The starting design was a 70-residue helical minibinder directed against a thiamine diphosphokinase from Bacillaceae.

Target sequence: MTRVGIVGNGPKEQLPNLLTYQEEVDFWIGADRGALYLAEQGITIDIALGDFDSVTESEYAIIEKHAELFDKHPVMKNQTDLEIAIETGKKKEASEFYLFGATGGRLDHALMNLQLLYPLLQQGKRAVILDKGNRIEMLKPGSYSVEEEGYSYISFLAFTPVAAGLTLTGFVYPLENKTIHWGSSLCISNELSQKKGTFSFSKGILILVKSYDAV

Starting design: SLEDLEMKFYWLATAEEFVQFLKENRKKLPFLSDKDYDYIVDSLEKDPDDEDQLNDLNAMFAEKIQKALQ

Backbone model:
Amino acid sequence: MTRVGIVGNGPKEQLPNLLTYQEEVDFWIGADRGALYLAEQGITIDIALGDFDSVTESEYAIIEKHAELFDKHPVMKNQTDLEIAIETGKKKEASEFYLFGATGGRLDHALMNLQLLYPLLQQGKRAVILDKGNRIEMLKPGSYSVEEEGYSYISFLAFTPVAAGLTLTGFVYPLENKTIHWGSSLCISNELSQKKGTFSFSKGILILVKSYDAV
Amino acid sequence: SLEDLEMKFYWLATAEEFVQFLKENRKKLPFLSDKDYDYIVDSLEKDPDDEDQLNDLNAMFAEKIQKALQ
């Protein structure tokens, strides 16, 4: 079972320290400028892919030097470089996807990238989007334990028209068997009241965000 | 596939949708006993506006279909 890390083309200043994830990632894919970001941190790139139209010749040479495999391709119809990288990870039988460089730039790109968590969830993959201040994942019904992991806030948003049966234990703002409708802010900016909390829900798809203020 | 049915179930919002889903797909849900099927359908049809009951039955079914997929 392979844990793949994918670094996309988002702004470098919004990346977390990628070195802290080396123990959680077995296989690194750099998409476009994301490959440069990996090379700059001294992380070996297992696959660098994309058309590389946003990098200079000197940057391209750096990427090529640090990549075990280099897959330069023209722009693919109806697929982003992040989507291509995800498909590459699936071909490597990855079970877990750590997605970096997917936020912080244009909001339309970030919204599209968030939606990519759904087909991964549908295929039984664990996927998380990570940036400097946020950890974002999509969840199907079940029971979960949760820790702060250095974040300040834990937020729950419905991805589906409803997310039902939400129960939060060990939170500052507890809930019991609550239905959340799409567009509701009811469960935004919660916090744990103890080291470890639990939550469960019975229907729908939830977006879970752990965050802290970027200022 | 059972995975497709799982995801379709998660998108349902109402007791009426849940009952319709179960009736339409009964033969594709062999993991669900006739006793549990009857209990869910009868309970939801008797009181479709009981939100706590709906949420509890949603959890019961979600657990069963997730176990069947393991």

A structure prediction model generated every structure and binding outcome described here, and none was measured.

The binder met the target mainly through its first and fourth helices. On helix 1, Glu6 formed a salt bridge with target Lys140, and Met7 rested against the helix bearing target Tyr118 and Gln122. Binder Phe9, Tyr10 and Trp11, with Leu12 and Ala13 in the following loop, lay against the target loops around Pro141, Pro161 and Gly204 and the adjoining strands. On helix 4, Glu51, Asn55 and Asn58 made hydrogen bonds to the target strands carrying Asn177, Thr179, Ser202 and Lys203, while Gln66 reached the backbone of target Pro141.

Round 1 tested W11M. Binder Trp11, in helix 1, had donated a hydrogen bond to target Tyr118 and nestled against Tyr118, Phe159, Thr160 and Pro161. Predicted binding by the variant trailed far behind that of the starting design. The variant could not be placed reliably on the target. Methionine is hydrophobic but has neither the broad ring nor the NH of an indole, so the site probably needed more than a flexible nonpolar chain.

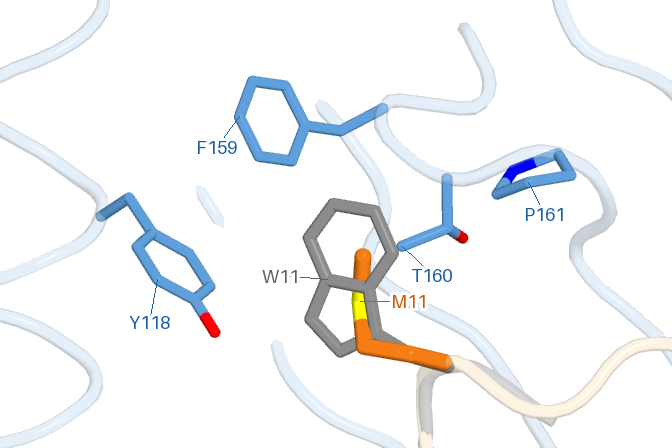
W11M beside target Tyr118, Phe159, Thr160 and Pro161, with the old side chain in gray, the new one in orange and target residues in blue. Throughout, dashed lines are the polar contacts of just the one model drawn; the text goes by what most predictions agree on, which may be fewer bonds.

Round 2 made the substitution N55D in helix 4. Binder Asn55 had touched target Gly165 and Asn177, with hydrogen bonds to the backbone of Asn177 and, through its own backbone, to Ser202. Modelled binding was down relative to the starting design, and no dependable binding mode emerged. Aspartate keeps the shape of asparagine, but its side chain is charged and cannot donate a hydrogen bond, which may make it a poor partner for the target backbone here.

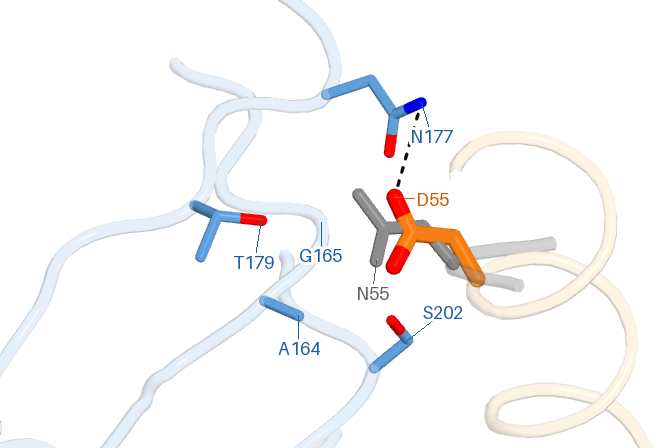
N55D among target Ala164, Gly165, Asn177, Thr179 and Ser202.

Round 3 combined M7E/N55A/N58E. Binder Met7 had leaned on target Tyr118 and Gln122, Asn55 had made the contacts just described, and Asn58 had lain against Ser202 and Lys203, hydrogen bonding to the latter. Weaker binding was computed for this variant, and its position on the target was uncertain. Replacing a nonpolar contact with a charge, removing the amide at 55 or charging position 58 could each have been responsible. The starting design remained the best so far.

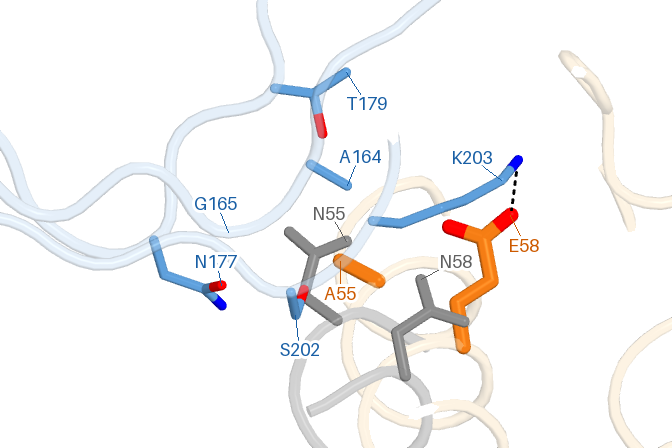
N55A and N58E near target Ala164, Gly165, Asn177, Thr179, Ser202 and Lys203.

Round 4 introduced F9W in helix 1, where binder Phe9 had rested on target Lys203. The substitution boosted predicted binding, and the variant became the best design so far. Trp9 kept the same partner, and its larger ring plausibly covered more of the lysine's long aliphatic chain. Binder Asn55 also gained a hydrogen bond to target Thr179, while the backbone hydrogen bonds from Tyr10 to Gly204 and from Asn55 to Ser202 were lost, as was the contact of Asn58 with Ser202.

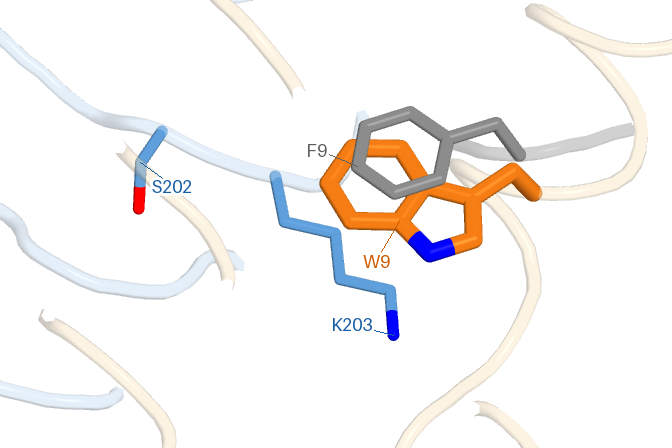
F9W next to target Ser202 and Lys203.

Round 5 evaluated N55S in the new background. Binder Asn55 now sat against target Asn177 and hydrogen bonded to both its backbone and Thr179. The result was predicted to be a much looser binder than the best design so far. Ser55 still made a hydrogen bond to Asn177 but did not reach Thr179, and binder Glu51 lost its own bond to that threonine. Together with N55D, this suggested that the position needed both the length and the neutral amide of asparagine.

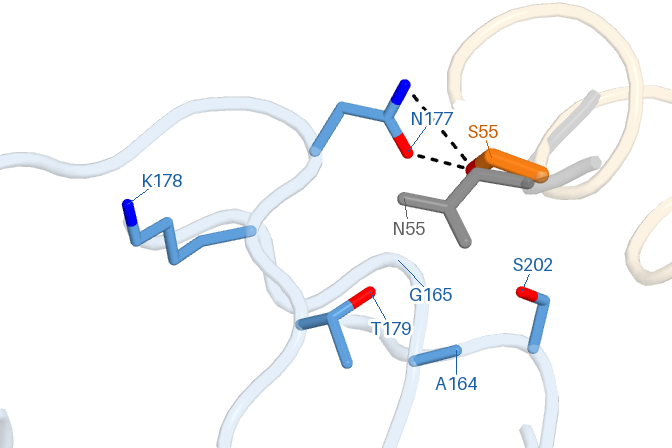
N55S with target Ala164, Gly165, Asn177, Lys178, Thr179 and Ser202.

Round 6 tried W11L, with binder Trp11 still bonded to target Tyr118 and seated against Phe159, Thr160 and Pro161. Following this substitution, the binder was expected to bind far more weakly, and it found no well-defined position on the target. Leucine, like methionine, is smaller than tryptophan and offers no side-chain donor to Tyr118. Neither variant showed whether the ring surface or the hydrogen bond mattered more.

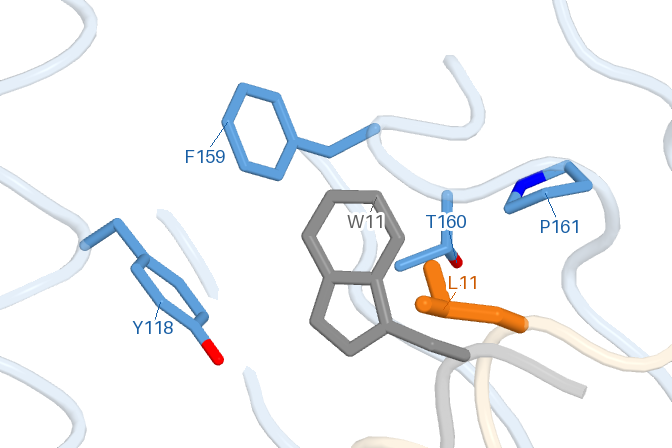
W11L beside target Tyr118, Phe159, Thr160 and Pro161.

Round 7 made the substitution N58Y in helix 4, where binder Asn58 by then touched only target Lys203. Computed binding surpassed that of the best design so far, and Tyr58 was carried forward with Trp9. The tyrosine lay against both Ala164 and Lys203, probably supplying a broader nonpolar surface than the small amide had. Binder Trp9 gained a backbone hydrogen bond to Lys203, Tyr10 came into contact with the same lysine, and Asp56 bonded to Asn177. Binder Ala13 left target Val162, and Gln66 lost its bond to Pro141. Three aromatic binder residues now flanked Lys203.

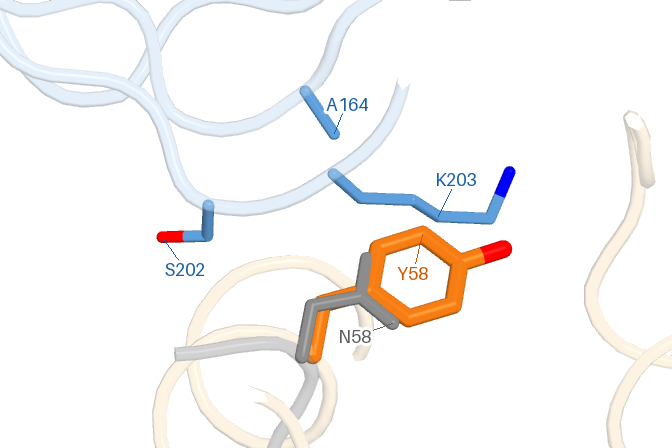
N58Y near target Ala164, Ser202 and Lys203.

Round 8 tested E6D, shortening the helix 1 side chain that had formed the salt bridge with target Lys140. Modelled binding was sharply down against the best design so far. Asp6 made no lasting contact with the target. Binder Tyr10 no longer rested on Lys203, and it took over the backbone hydrogen bond to that residue from Trp9. Aspartate's short reach and poor helix propensity may have unsettled this part of helix 1, so the loss need not have come from the salt bridge itself.

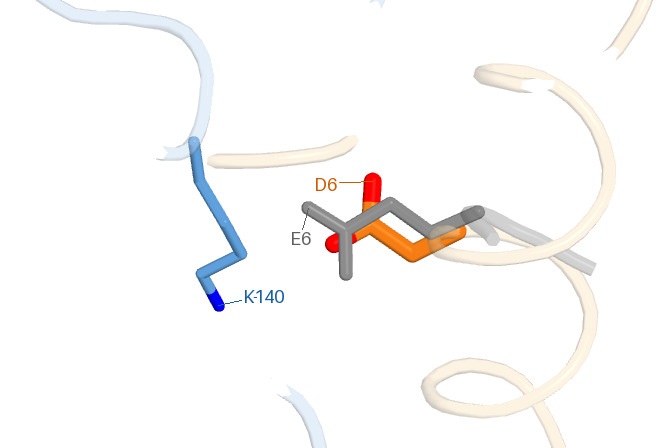
E6D and target Lys140.

Round 9 combined E6R/K27E/D52K. Binder Glu6 had paired with target Lys140, Lys27 in helix 2 had made no persistent target contact, and Asp52 in helix 4 had only grazed Asn177. Tighter binding was computed, and all three substitutions entered the best design so far. Arg6 placed a positive charge near Lys140, which would ordinarily be unfavorable, but binder Glu3 now formed a salt bridge with that lysine. Glu27 stayed clear of the target, and Lys52 only brushed Asn177. The gain could not be assigned to any one substitution. An acid at position 6 was evidently dispensable in this setting, and arginine shares with glutamate a long, helix-compatible side chain that aspartate lacks.

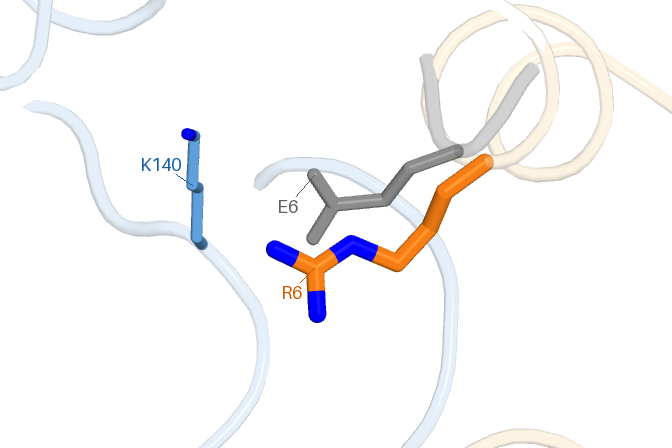
E6R and target Lys140.

Round 10 introduced W9E. Binder Trp9 had lain against target Lys203 and hydrogen bonded to it through the backbone. The substitution severely impaired predicted binding and left no trustworthy arrangement of the complex. Although glutamate could in principle pair with a lysine, the results for phenylalanine, tryptophan and glutamate suggested that this position worked by covering Lys203 with an aromatic ring.

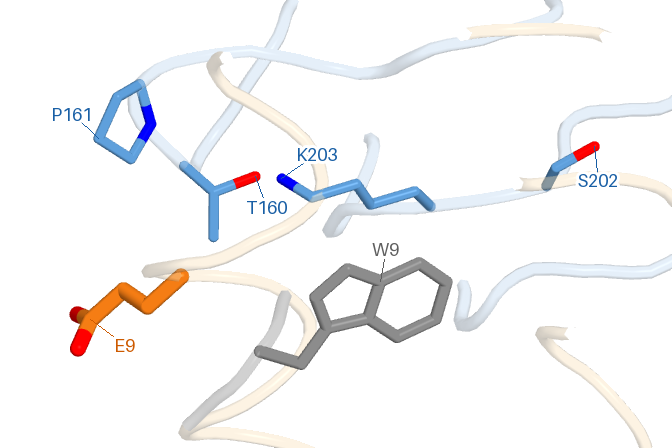
W9E, laid onto the earlier design's pose, with target Thr160, Pro161, Ser202 and Lys203.

Round 11 evaluated E3A, near the start of helix 1, where binder Glu3 had been paired with target Lys140. The variant was predicted to be about as tight a binder as the best design so far and was not adopted. Ala3 made no sustained target contact. The salt bridge therefore appeared to contribute little, as is common for ion pairs at the edge of an interface, and was unlikely to explain the gain in round 9.

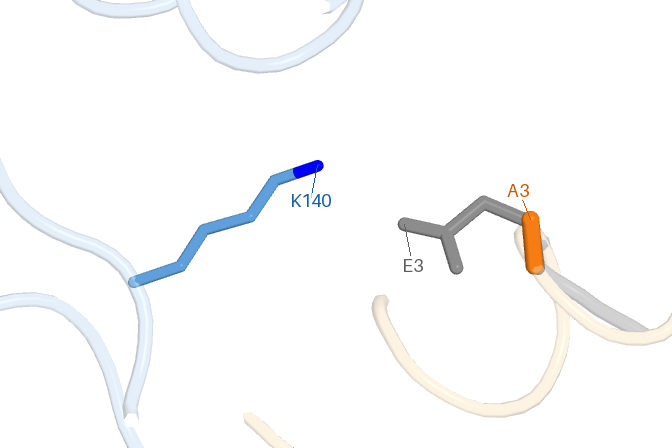
E3A and target Lys140.

Round 12 tested D38N in helix 3, where binder Asp38 had no regular partner on the target. Following the substitution, the binder was expected to bind about as strongly as before, and Asp38 was kept. Asn38 also stayed away from the target, consistent with a charge that had little bearing on the interface.

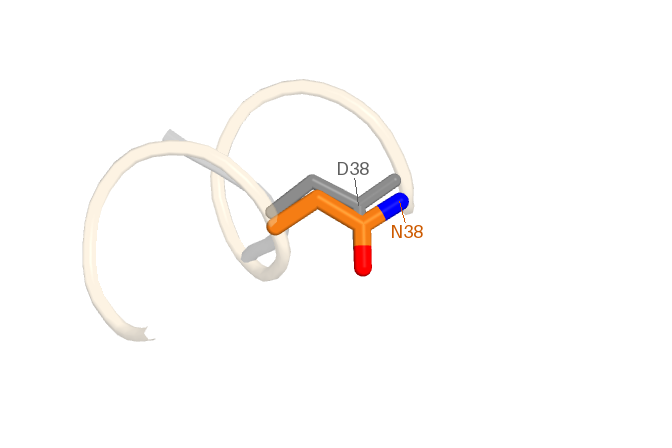
D38N, with no target residue close enough to be drawn.

Round 13 made the substitution A62I in helix 4, where binder Ala62 had sat against target Ser202. Predicted binding fell well short of that of the best design so far. Ile62 still touched Ser202, but binder Tyr10 lost contact with Lys203 and gained one with Lys140. The bulkier, beta-branched side chain probably crowded a close approach and disturbed the seating of helix 1.

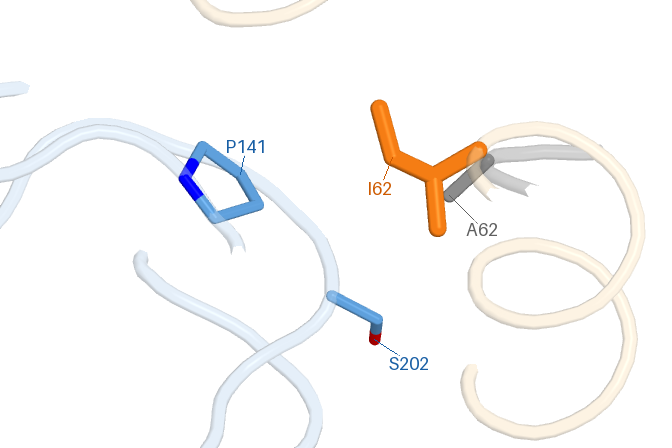
A62I near target Pro141 and Ser202.

Round 14 introduced L54Q in helix 4, at a binder position that had not steadily touched the target. Modelled binding was up, and this variant became the best design so far. Gln54 did not engage the target either, although binder Ala13 gained a contact with Pro161 and the neighboring Asn55 regained one with Gly165. A small adjustment in how the binder sat was possible, but the contacts gave no direct explanation.

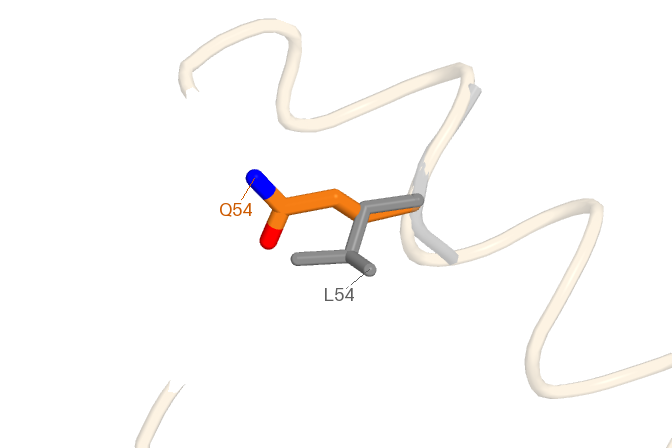
L54Q, with no target residue near enough to be shown.

Round 15 tested Y10E in helix 1. Binder Tyr10 had rested against target Pro141, Lys203 and Gly204. Much weaker binding was computed for the variant. Glu10 touched Gly204 and Ile205 but neither Pro141 nor Lys203. Binder Arg6 gained a hydrogen bond to Gln122, while Glu3 parted from Lys140, Met7 from Tyr118 and Ala62 from Ser202. The ring had probably filled the space between two target loops and steadied both binder helices, a role ill suited to a carboxylate.

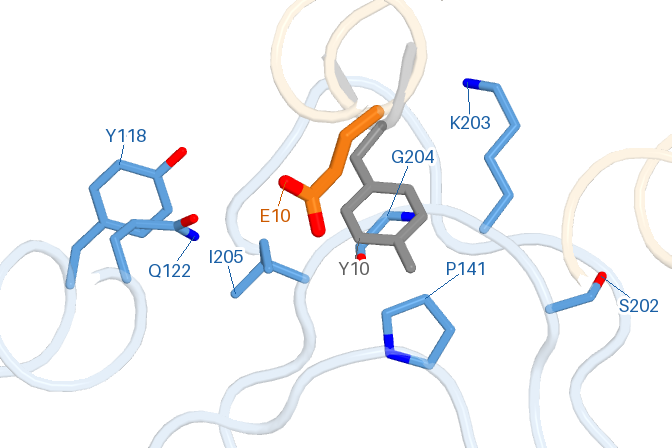
Y10E among target Tyr118, Gln122, Pro141, Ser202, Lys203, Gly204 and Ile205.

Round 16 evaluated K52D, restoring the original residue where binder Lys52 had only skimmed target Asn177. The reversion left predicted binding essentially unaltered, and Lys52 was retained. Asp52 made the same marginal contact. Either charge was thus tolerated, which suggested that the gain in round 9 had come from E6R, K27E or the two together.

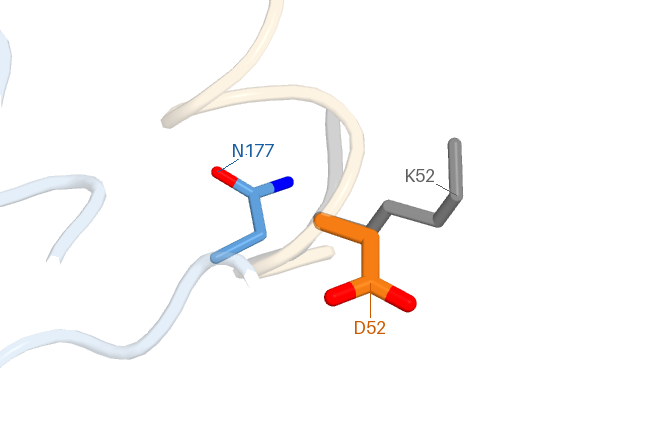
K52D and target Asn177.

The best design overall was that of round 14, carrying E6R/F9W/K27E/D52K/L54Q/N58Y. It was predicted to bind far better than the starting design, and its interface was modelled with confidence.

Final design: SLEDLRMKWYWLATAEEFVQFLKENREKLPFLSDKDYDYIVDSLEKDPDDEKQQNDLYAMFAEKIQKALQ

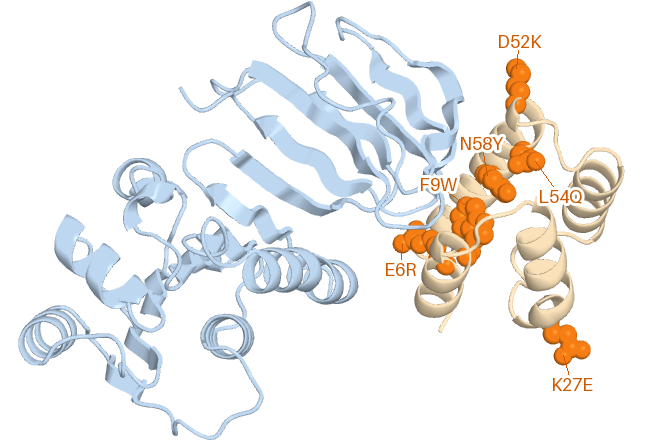
The whole final complex, with the target in pale blue, the binder in pale orange and side chains that differ from the start as orange spheres.

Overall, the predictions favored an interface built on aromatic side chains. These were tryptophan at binder position 11 against target Tyr118 and the Phe159 to Pro161 loop, tyrosine at 10 between Pro141 and Gly204, and tryptophan at 9 and tyrosine at 58 alongside Lys203. They also favored asparagine at 55, hydrogen bonded to Asn177 and Thr179, and a small residue at 62 facing Ser202. Long side chains of either charge were accommodated at 6, and glutamine was preferred to leucine at 54 for unclear reasons, while the changes tried at 3, 38 and 52 made little difference. The predictions disfavored aliphatic replacements for Trp11, acids in place of the rings at 9 and 10, a shorter or charged residue at 55, aspartate at 6 and added bulk at 62.